Scientist: A loop tryptophan sits among the hydrophobic side chains of this site on our target, a ricin B lectin domain-containing protein from Triparma.

The target sequence is: MALSIASTPPLWGGYETWSSLVNMTNPADSLEHPEWKFDYFFDQPNSRELYIHRAGQGDEVCKKIAVDAEECRVLNVDGKAYISNVETGECCHQMGWMIRDDWLTSCGATYNDTITELNGEAVNLWQCSGNYLNNYVDTVDGNEPVRFFEHKGDLLKQWDFVRDSFKAGEVDETLFEIPEDCPKMC

The starting minibinder, 67 residues long, is: RRRRILRFLEPLLDFLRNFPNGPFTFFRMYNDFQDFLREAKADGEIDEEEIEELLEAFEAEYEALNQ

This is the structural model for those sequences.
């Protein structure tokens, strides 16, 4: 009866350290590949984040080194990004763009009641407006990620988190090895 | 010729200073700036060292805004 609208936005992924499989839709880059899949690893306490794109699927980042790579790794660590073609060993580096765990708070996200359930789960929608309209959906129970989606008029990017793949807590340390000898700028 | 490139950078930074950022706003703007610089290099207007200097300037300003 006495309802309290959730007023404090969650952390990205609900936790400081977590992983999930992600199904991504990126209409601007995905005319040939409308859905992409990657493994996502996030570890804010150690300032690192990793994407593993598979089977020649990649977003606008992985295409910088090869669009048909068997496996492309995008590693953000300590303010740097390393993009690697695992098959050939080719890599490039640039400024990091790791997602901050508190980005929903820093962008001033507010609760929105236009989506309250997805796939039979009770959820919260969090929105912030700015350069783009950013939307994050997490579960009411457990604050686990369900969807991220971003608009500038049209949909620009959507991540659907594969719910049974979500893991909070430790990630394998060996996943975050920085490429040795990666001198090329992307 | 560098003055044209610097004039492009300043509006991007003003935009970042004045609007809340989502998780990919910086990434998109950084990629757009990289693409612009690569076009300028292909046209002979700047070289690779100049690209690195401009990207470092962008990075420094962005870090200052997000502290």
């Amino acid at each position: 009866m006495a309802l309290s609208i959730a007023s404090t936005p969650p952390l990205w992924g609900g936790y400081e350290t977590w992983s999930s499989l992600v199904n991504m839709t990126n209409p601007a880059d995905s005319l040939e590949h409308p859905e992409w899949k990657f493994d996502y690893f996030f570890d804010q306490p150690n300032s690192r984040e990793l994407y593993i794109h598979r089977a020649g699927q990649g977003d606008e980042v992985c295409k910088k080194i090869a669009v048909d790579a068997e496996e492309c790794r995008v590693l953000n660590v300590d303010g740097k990004a390393y993009i690697s073609n695992v098959e050939t060993g080719e890599c490039c580096h640039q400024m990091g763009w790791m997602i901050r765990d508190d980005w929903l708070t820093s962008c001033g996200a507010t609760y929105n009641d236009t989506i309250t359930e997805l796939n039979g789960e009770a959820v919260n929608l969090w929105q912030c407006s700015g350069n783009y309209l950013n939307n994050y959906v997490d579960t009411v129970d457990g604050n686990e990620p369900v969807r991220f989606f971003e608009h500038k008029g049209d949909l620009l990017k959507q991540w659907d988190f594969v719910r049974d793949s979500f893991k909070a807590g430790e990630v394998d340390e060996t996943l975050f090895e920085i490429p040795e000898d990666c001198p090329k700028m992307c | 010729r560098r003055r044209r490139i610097l004039r492009f950078l300043e509006p991007l930074l003003d935009f970042l200073r004045n609007f809340p950022n989502g998780p990919f706003t910086f990434f998109r703007m950084y990629n757009d700036f990289q693409d612009f610089l690569r076009e300028a290099k292909a046209d002979g207007e700047i070289d690779e060292e100049e690209i690195e200097e401009l990207l470092e300037a962008f990075e420094a300003e962005y870090e200052a805004l997000n502290q």

How do they meet?

Colleague: All the structures and outcomes here are computed predictions, and none is a measurement. That tryptophan, the target's Trp97, lies against Phe26 and Phe27 of the binder's second helix. In the preceding binder loop, Pro23 and Phe24 rest on the target's Ile99 and Phe148, while the third helix meets the target's Met95 and Met185.

Scientist: What happens with Phe27Trp and Arg28Leu in the second helix?

Colleague: The design scores below the start. Binder Phe27 had touched the target's Glu60, Val61 and Trp97, and Arg28 had formed a salt bridge with target Glu150. Extra bulk or lost polarity could matter, but no reliable pose emerges to tell us.

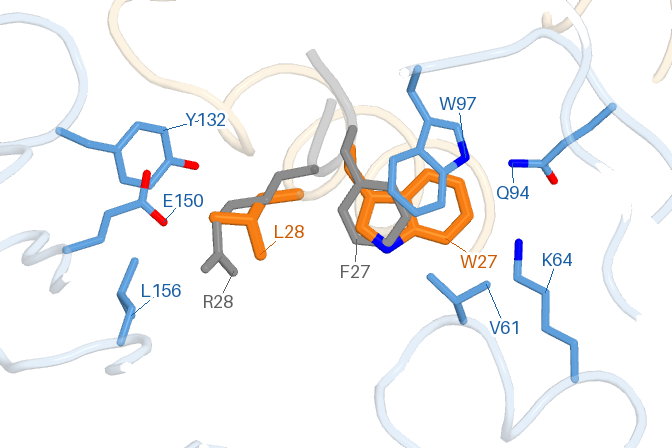
Phe27Trp and Arg28Leu near the target's Trp97 and Glu150, with old side chains gray, new ones orange and target residues blue. Each close-up shows one of several predicted models, with close polar atoms joined by dashes; a bond that most other predictions lack is treated as absent in the text.

Scientist: And Phe24Gly with Phe26Pro?

Colleague: It scores about level with the start, which stays the running best. Gly24 gives up loop packing against the target's Ile99, Phe148, Lys157 and Trp159, and Pro26 only grazes target Met95 and Trp97. Binder Phe27 gains contact with target Lys64, but that hardly explains why losing both rings costs so little.

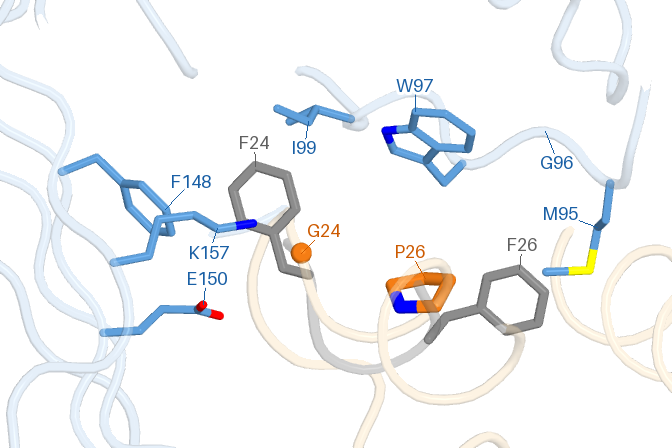
Phe24Gly and Phe26Pro with the target's Met95, Trp97, Ile99 and Phe148.

Scientist: How about Pro23Val and Gln34Leu?

Colleague: This is expected to be a weaker binder than the start. Pro23 had nestled against the target's Ile99, Trp103 and Phe148, and second-helix Gln34 had hydrogen-bonded to target Lys64. Valine may loosen the loop and leucine cannot keep that bond, though the new placement is uncertain.

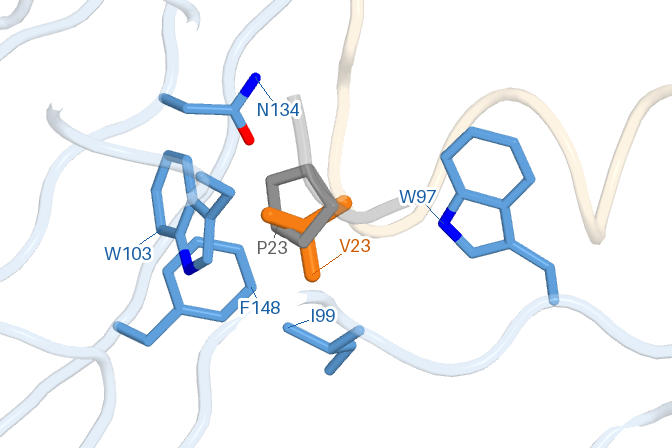
Pro23Val beside the target's Ile99, Trp103 and Phe148.

Scientist: What do Leu16Phe and Pro23Arg do?

Colleague: They score far below the start, with no dependable pose. Leu16, in the first helix, had only brushed target Asn131. Arginine brings a long, charged side chain to proline's hydrophobic patch, a plausible mismatch, although the edits aren't separated.

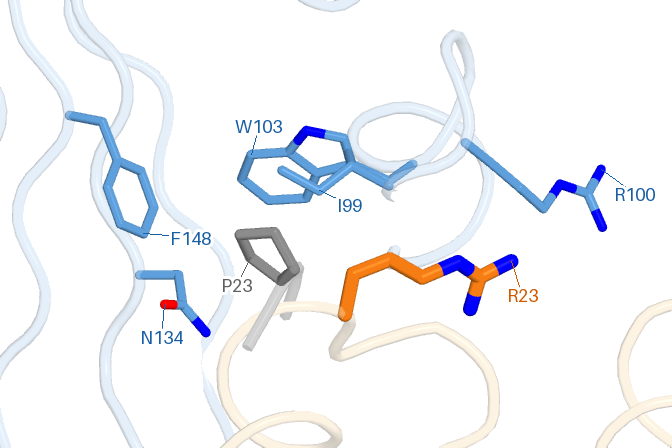
Pro23Arg with the target's Ile99, Arg100, Trp103 and Phe148.

Scientist: Suppose the edits are Phe15Leu and Arg28Asn?

Colleague: The prediction is essentially unchanged, and neither is kept. In the first helix, Leu15 retains little of phenylalanine's contact with target Asn131. Asn28 loses the salt bridge and just skims the target's Tyr132 and Glu150. Arginine's bridge may have been offset by its closeness to the target's positive Lys157.

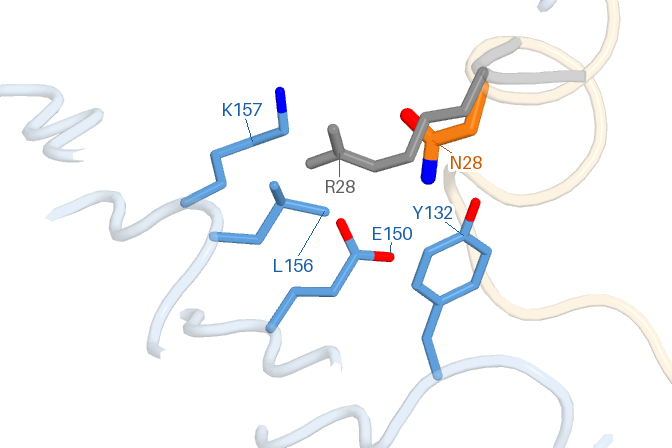
Arg28Asn among the target's Tyr132, Glu150, Leu156 and Lys157.

Scientist: What about Arg28Leu with Arg38Ala?

Colleague: That design scores below the start and cannot be placed with confidence. Leucine offers target Glu150 no polar partner, and alanine cannot make the hydrogen bond that second-helix Arg38 gave to the backbone of target Cys186. Either loss could contribute.

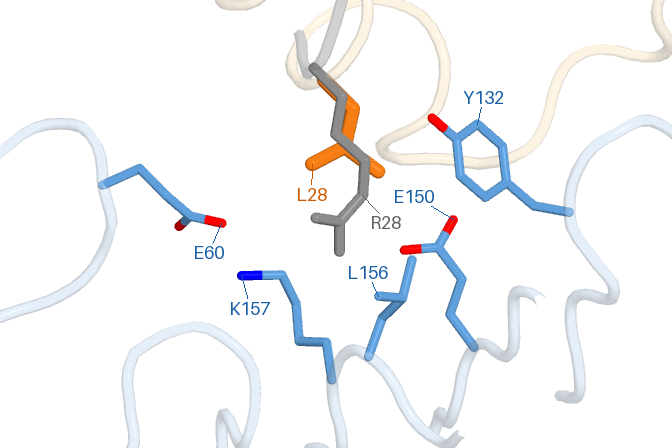
Arg28Leu near the target's Tyr132, Glu150 and Leu156.

Scientist: And Arg28Tyr with Glu59Ala?

Colleague: This is expected to be a stronger binder, and it becomes the running best. Tyr28 lies against the target's Tyr132, Glu150, Leu156 and Lys157 and hydrogen-bonds to Glu150. A neutral ring with a hydroxyl seems suited to this mix of nonpolar surface and opposing charges. In the third helix, Ala59 touches target Met95 as glutamate did. Binder Thr25 and Tyr62 lose their packing against target Tyr132 and Met95, respectively. The gain belongs to the edits jointly.

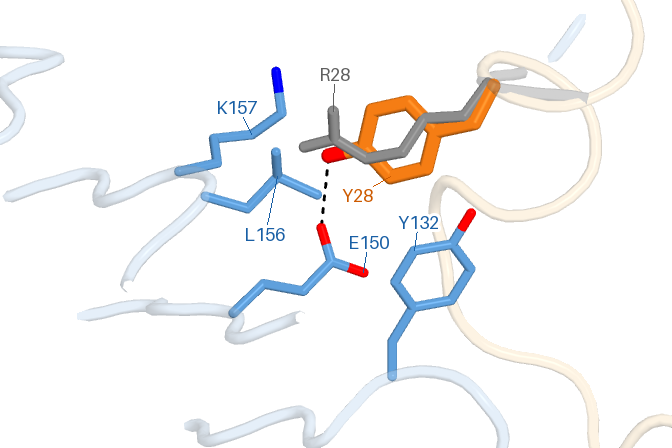
Arg28Tyr among the target's Tyr132, Glu150, Leu156 and Lys157.

Scientist: From there, what do Phe24Tyr and Tyr28Lys give?

Colleague: A design that scores far below the running best, with its pose unresolved. Tyr24 adds a hydroxyl where phenylalanine met the target's Ile99, Phe148 and Trp159. Lys28 replaces the ring with a positive charge that target Lys157 might repel.

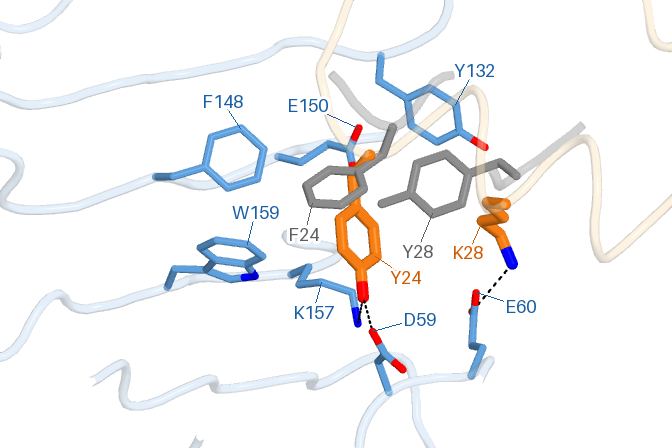
Phe24Tyr and Tyr28Lys with the target's Phe148, Glu150, Lys157 and Trp159.

Scientist: How do Pro23Phe and Thr25Leu fare?

Colleague: The result is expected to be a much weaker binder. Thr25, at the start of the second helix, had only light contact with target Tyr132, while Pro23 fitted against target Ile99 and Trp103. Larger side chains may crowd this turn, but there is no trustworthy pose to confirm it.

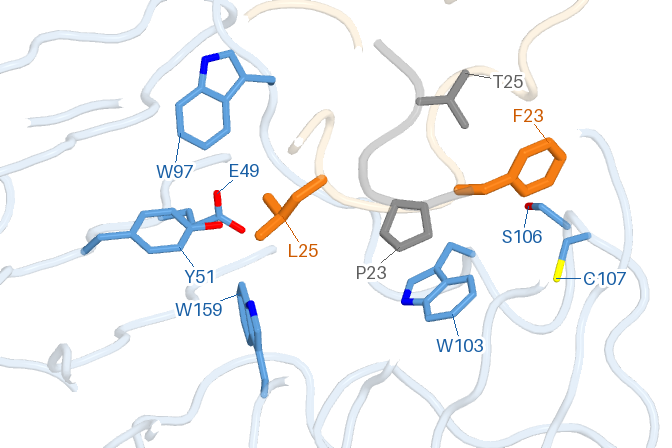
Pro23Phe and Thr25Leu with the target's Tyr51, Trp97 and Trp103.

Scientist: What of Phe24Gly with Tyr28Arg?

Colleague: It scores far below the running best, with no settled placement. Both rings go, one from target Phe148 and Trp159, the other from target Tyr132 and Glu150. Gly24 and Arg28 were tolerated together in the design carrying Pro26 and Glu59, so the lost contacts don't fully explain the size of this drop.

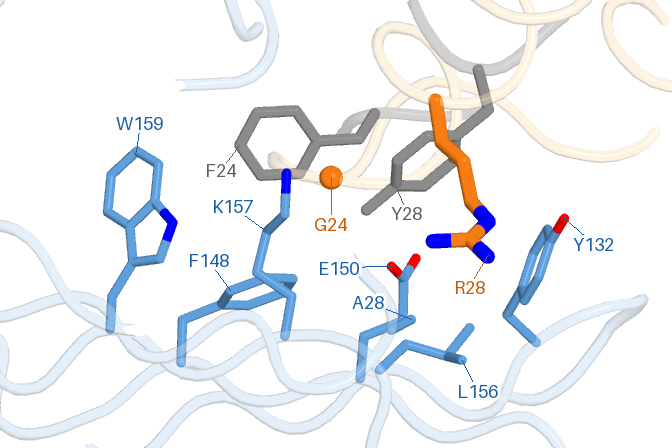
Tyr28Arg and Phe24Gly near the target's Tyr132, Phe148 and Glu150.

Scientist: And Phe24Tyr paired with Tyr28Leu?

Colleague: A much weaker binder is expected, and its contacts are uncertain. Leu28 cannot hydrogen-bond to target Glu150, and the hydroxyl of Tyr24 may be costly to bury. Both Phe24Tyr designs also remove binder Tyr28, so the effect of that added hydroxyl remains open.

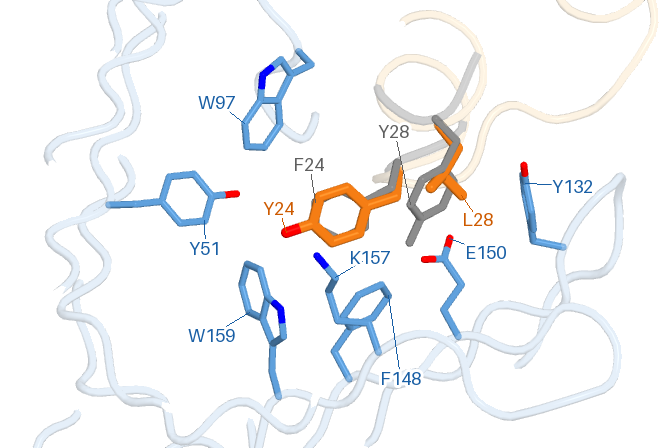
Phe24Tyr and Tyr28Leu with the target's Tyr132, Phe148, Glu150 and Trp159.

Scientist: What comes of Thr25Asp and Phe26Ala?

Colleague: The design scores far above the running best and replaces it. Asp25 hydrogen-bonds to target Asn131 and settles against Tyr132, despite the like charge of target Glu150 nearby. Ala26 surrenders packing against the target's Met95, Gly96 and Trp97, keeping only a faint touch on Met95. Meanwhile binder Leu55 and Glu56 gain contact with target Met185, and binder Phe58 with Met95. Removing the ring may let the third helix seat more closely, and aspartate often stabilizes the start of a helix, but neither edit is isolated.

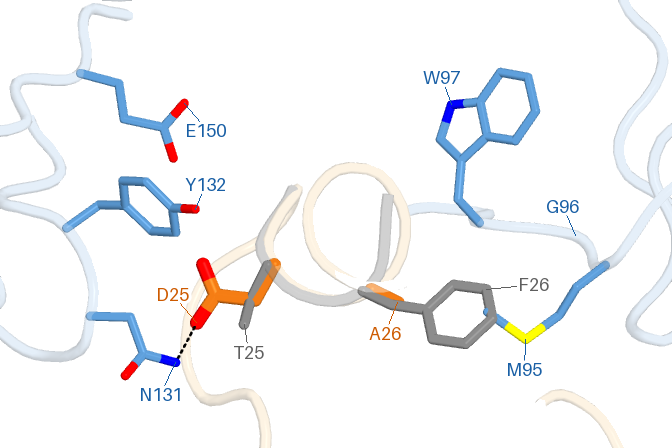
Thr25Asp and Phe26Ala with the target's Met95, Trp97, Asn131 and Tyr132.

Scientist: What about Glu52Asp and Glu63His in the third helix?

Colleague: They score above the running best, and both carry forward. Asp52 keeps the contact with target Met185. Glu63 had no steady partner, whereas His63 rests on target Gly79 and hydrogen-bonds to its backbone, plausibly extending the interface. Binder Ala26 also gains contact with target Trp97.

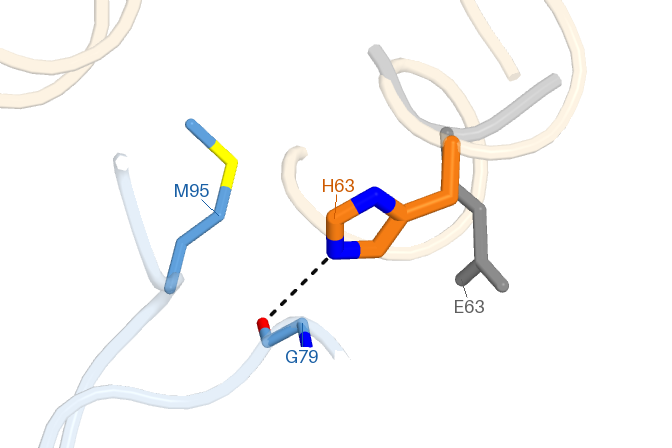
Glu63His beside the target's Gly79 and Met95.

Scientist: How does Phe24Val with Ala59Leu compare?

Colleague: It is expected to be a far weaker binder, and no clear pose forms. Valine probably cannot span the target's Trp97, Ile99, Phe148, Lys157 and Trp159 as Phe24 did, and leucine may crowd target Met95 where alanine fitted. Since glycine was once tolerated at binder position 24, lost reach is at most part of the explanation.

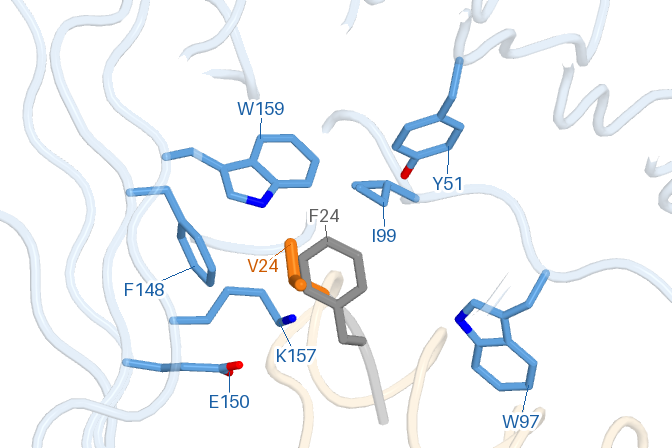
Phe24Val among the target's Trp97, Ile99, Phe148 and Trp159.

Scientist: And Glu56Leu with Ala59Tyr?

Colleague: That pair scores below the running best. Leu56 still meets target Met185. Tyr59 keeps target Met95 and reaches target Gly79, hydrogen-bonding to its backbone, but binder His63 loses both its bond and its packing there. The tyrosine appears to displace an existing interaction.

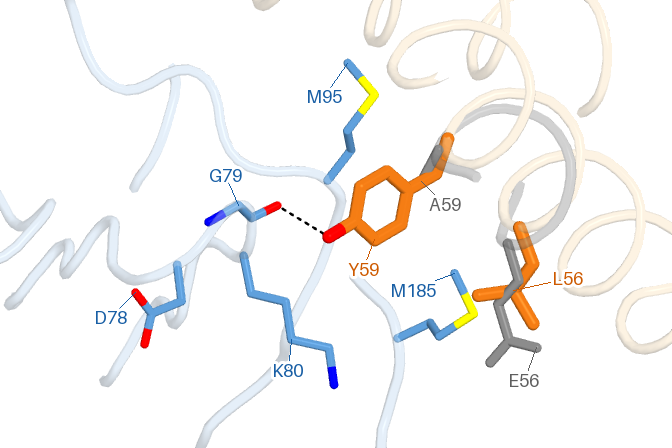
Ala59Tyr and Glu56Leu with the target's Gly79, Met95 and Met185.

Scientist: What happens with Pro23Ile and Tyr30Trp?

Colleague: We expect a weaker binder than the running best. Ile23 stays on the hydrophobic patch, trading target Asn134 for Trp12. In the second helix, Trp30 keeps the target's Gln94 and Met95 and adds Met185. Binder Phe27 gains target Lys64, and binder Asp25 is no longer close to target Glu150. However, binder Tyr28 loses target Leu156, and binder Gln34 its bond to Lys64. The added bulk may disturb the neighboring fit.

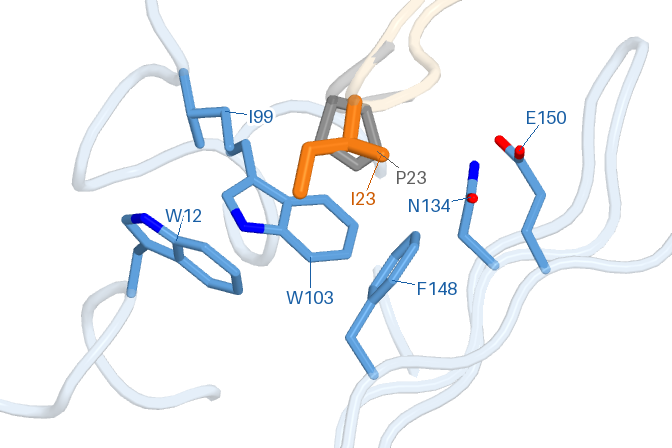
Pro23Ile near the target's Trp12, Ile99, Trp103 and Phe148.

Scientist: What do Tyr28Phe and Phe58Glu do?

Colleague: The design scores far below the running best, and the pose shifts. Lacking the hydroxyl, Phe28 keeps only target Tyr132. In the third helix, Glu58 puts a charge where a ring met target Met95, and merely grazes target Gly79. Binder Tyr30 gains target Trp97 and binder Glu56 forms a salt bridge with target Lys80, but binder Phe24, Gln34 and Asp52 lose the target's Trp97, Lys64 and Met185, respectively. Either edit could drive the shift.

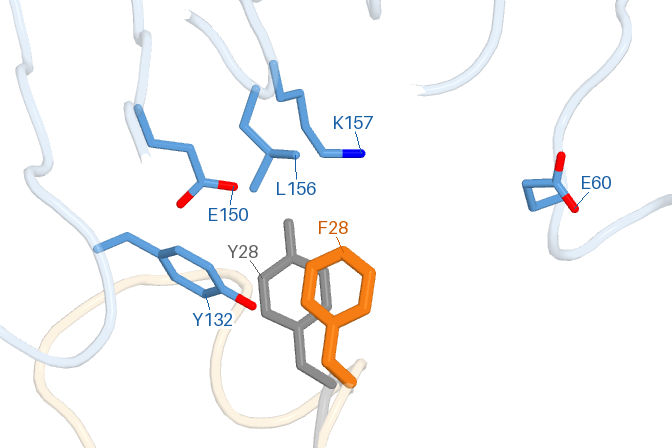
Tyr28Phe with the target's Tyr132, Glu150 and Leu156.

Scientist: And Ala26Val with Tyr30Phe?

Colleague: This scores below the running best. Val26 still touches target Trp97, and Phe30 still lies against the target's Gln94 and Met95, so the contacts don't explain the decline.

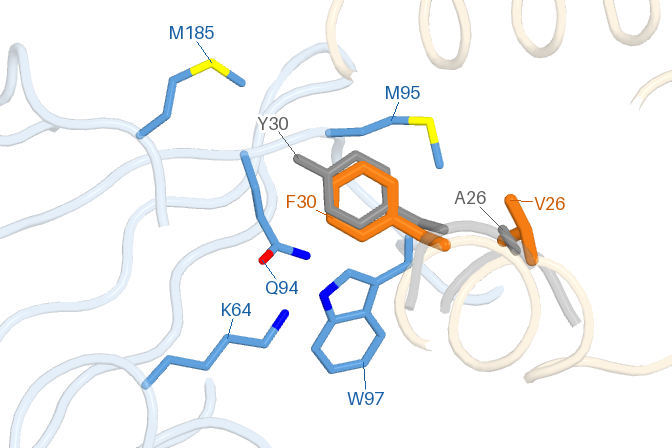
Tyr30Phe and Ala26Val beside the target's Gln94, Met95 and Trp97.

Scientist: Which design is best overall?

Colleague: The one carrying Thr25Asp, Phe26Ala, Arg28Tyr, Glu52Asp, Glu59Ala and Glu63His. It scores far above the start, and its interface is predicted with confidence.

Its sequence is: RRRRILRFLEPLLDFLRNFPNGPFDAFYMYNDFQDFLREAKADGEIDEEEIDELLEAFAAEYHALNQ

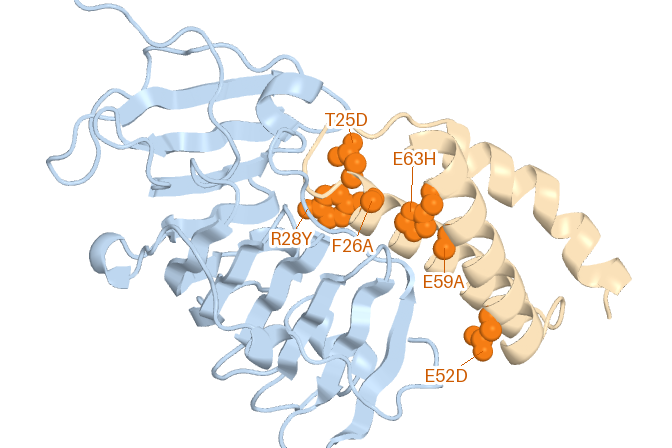
The whole final complex, with the target pale blue, the binder pale orange and side chains that differ from the start as orange spheres.

Scientist: So what does this target want from a binder?

Colleague: The predictions favor a hydrophobic center with well-placed polar groups around it. In the binder's loop, that means compact Pro23 and aromatic Phe24 against the target's Ile99 and Phe148. In the second helix, they favor Asp25 bonding to target Asn131, small Ala26 and aromatic Phe27 against target Trp97, and Tyr28 offering a ring to target Tyr132 and a hydroxyl to Glu150. Binder Tyr30 covers the target's Gln94 and Met95, while polar Asn31, Gln34 and Arg38 supply hydrogen bonds to target Lys64 or the Cys186 backbone.

Along the third helix, they favor Phe58, small Ala59 and Tyr62 around target Met95, Asp52, Leu55 and Glu56 against target Met185, and His63 at the backbone of target Gly79.

They disfavor replacing binder Pro23, putting leucine or lysine at position 28, charging position 58 and enlarging Ala26 or Ala59. Replacing Phe24 usually accompanies a large drop. Because the edits come in pairs, each preference for a single position remains an inference.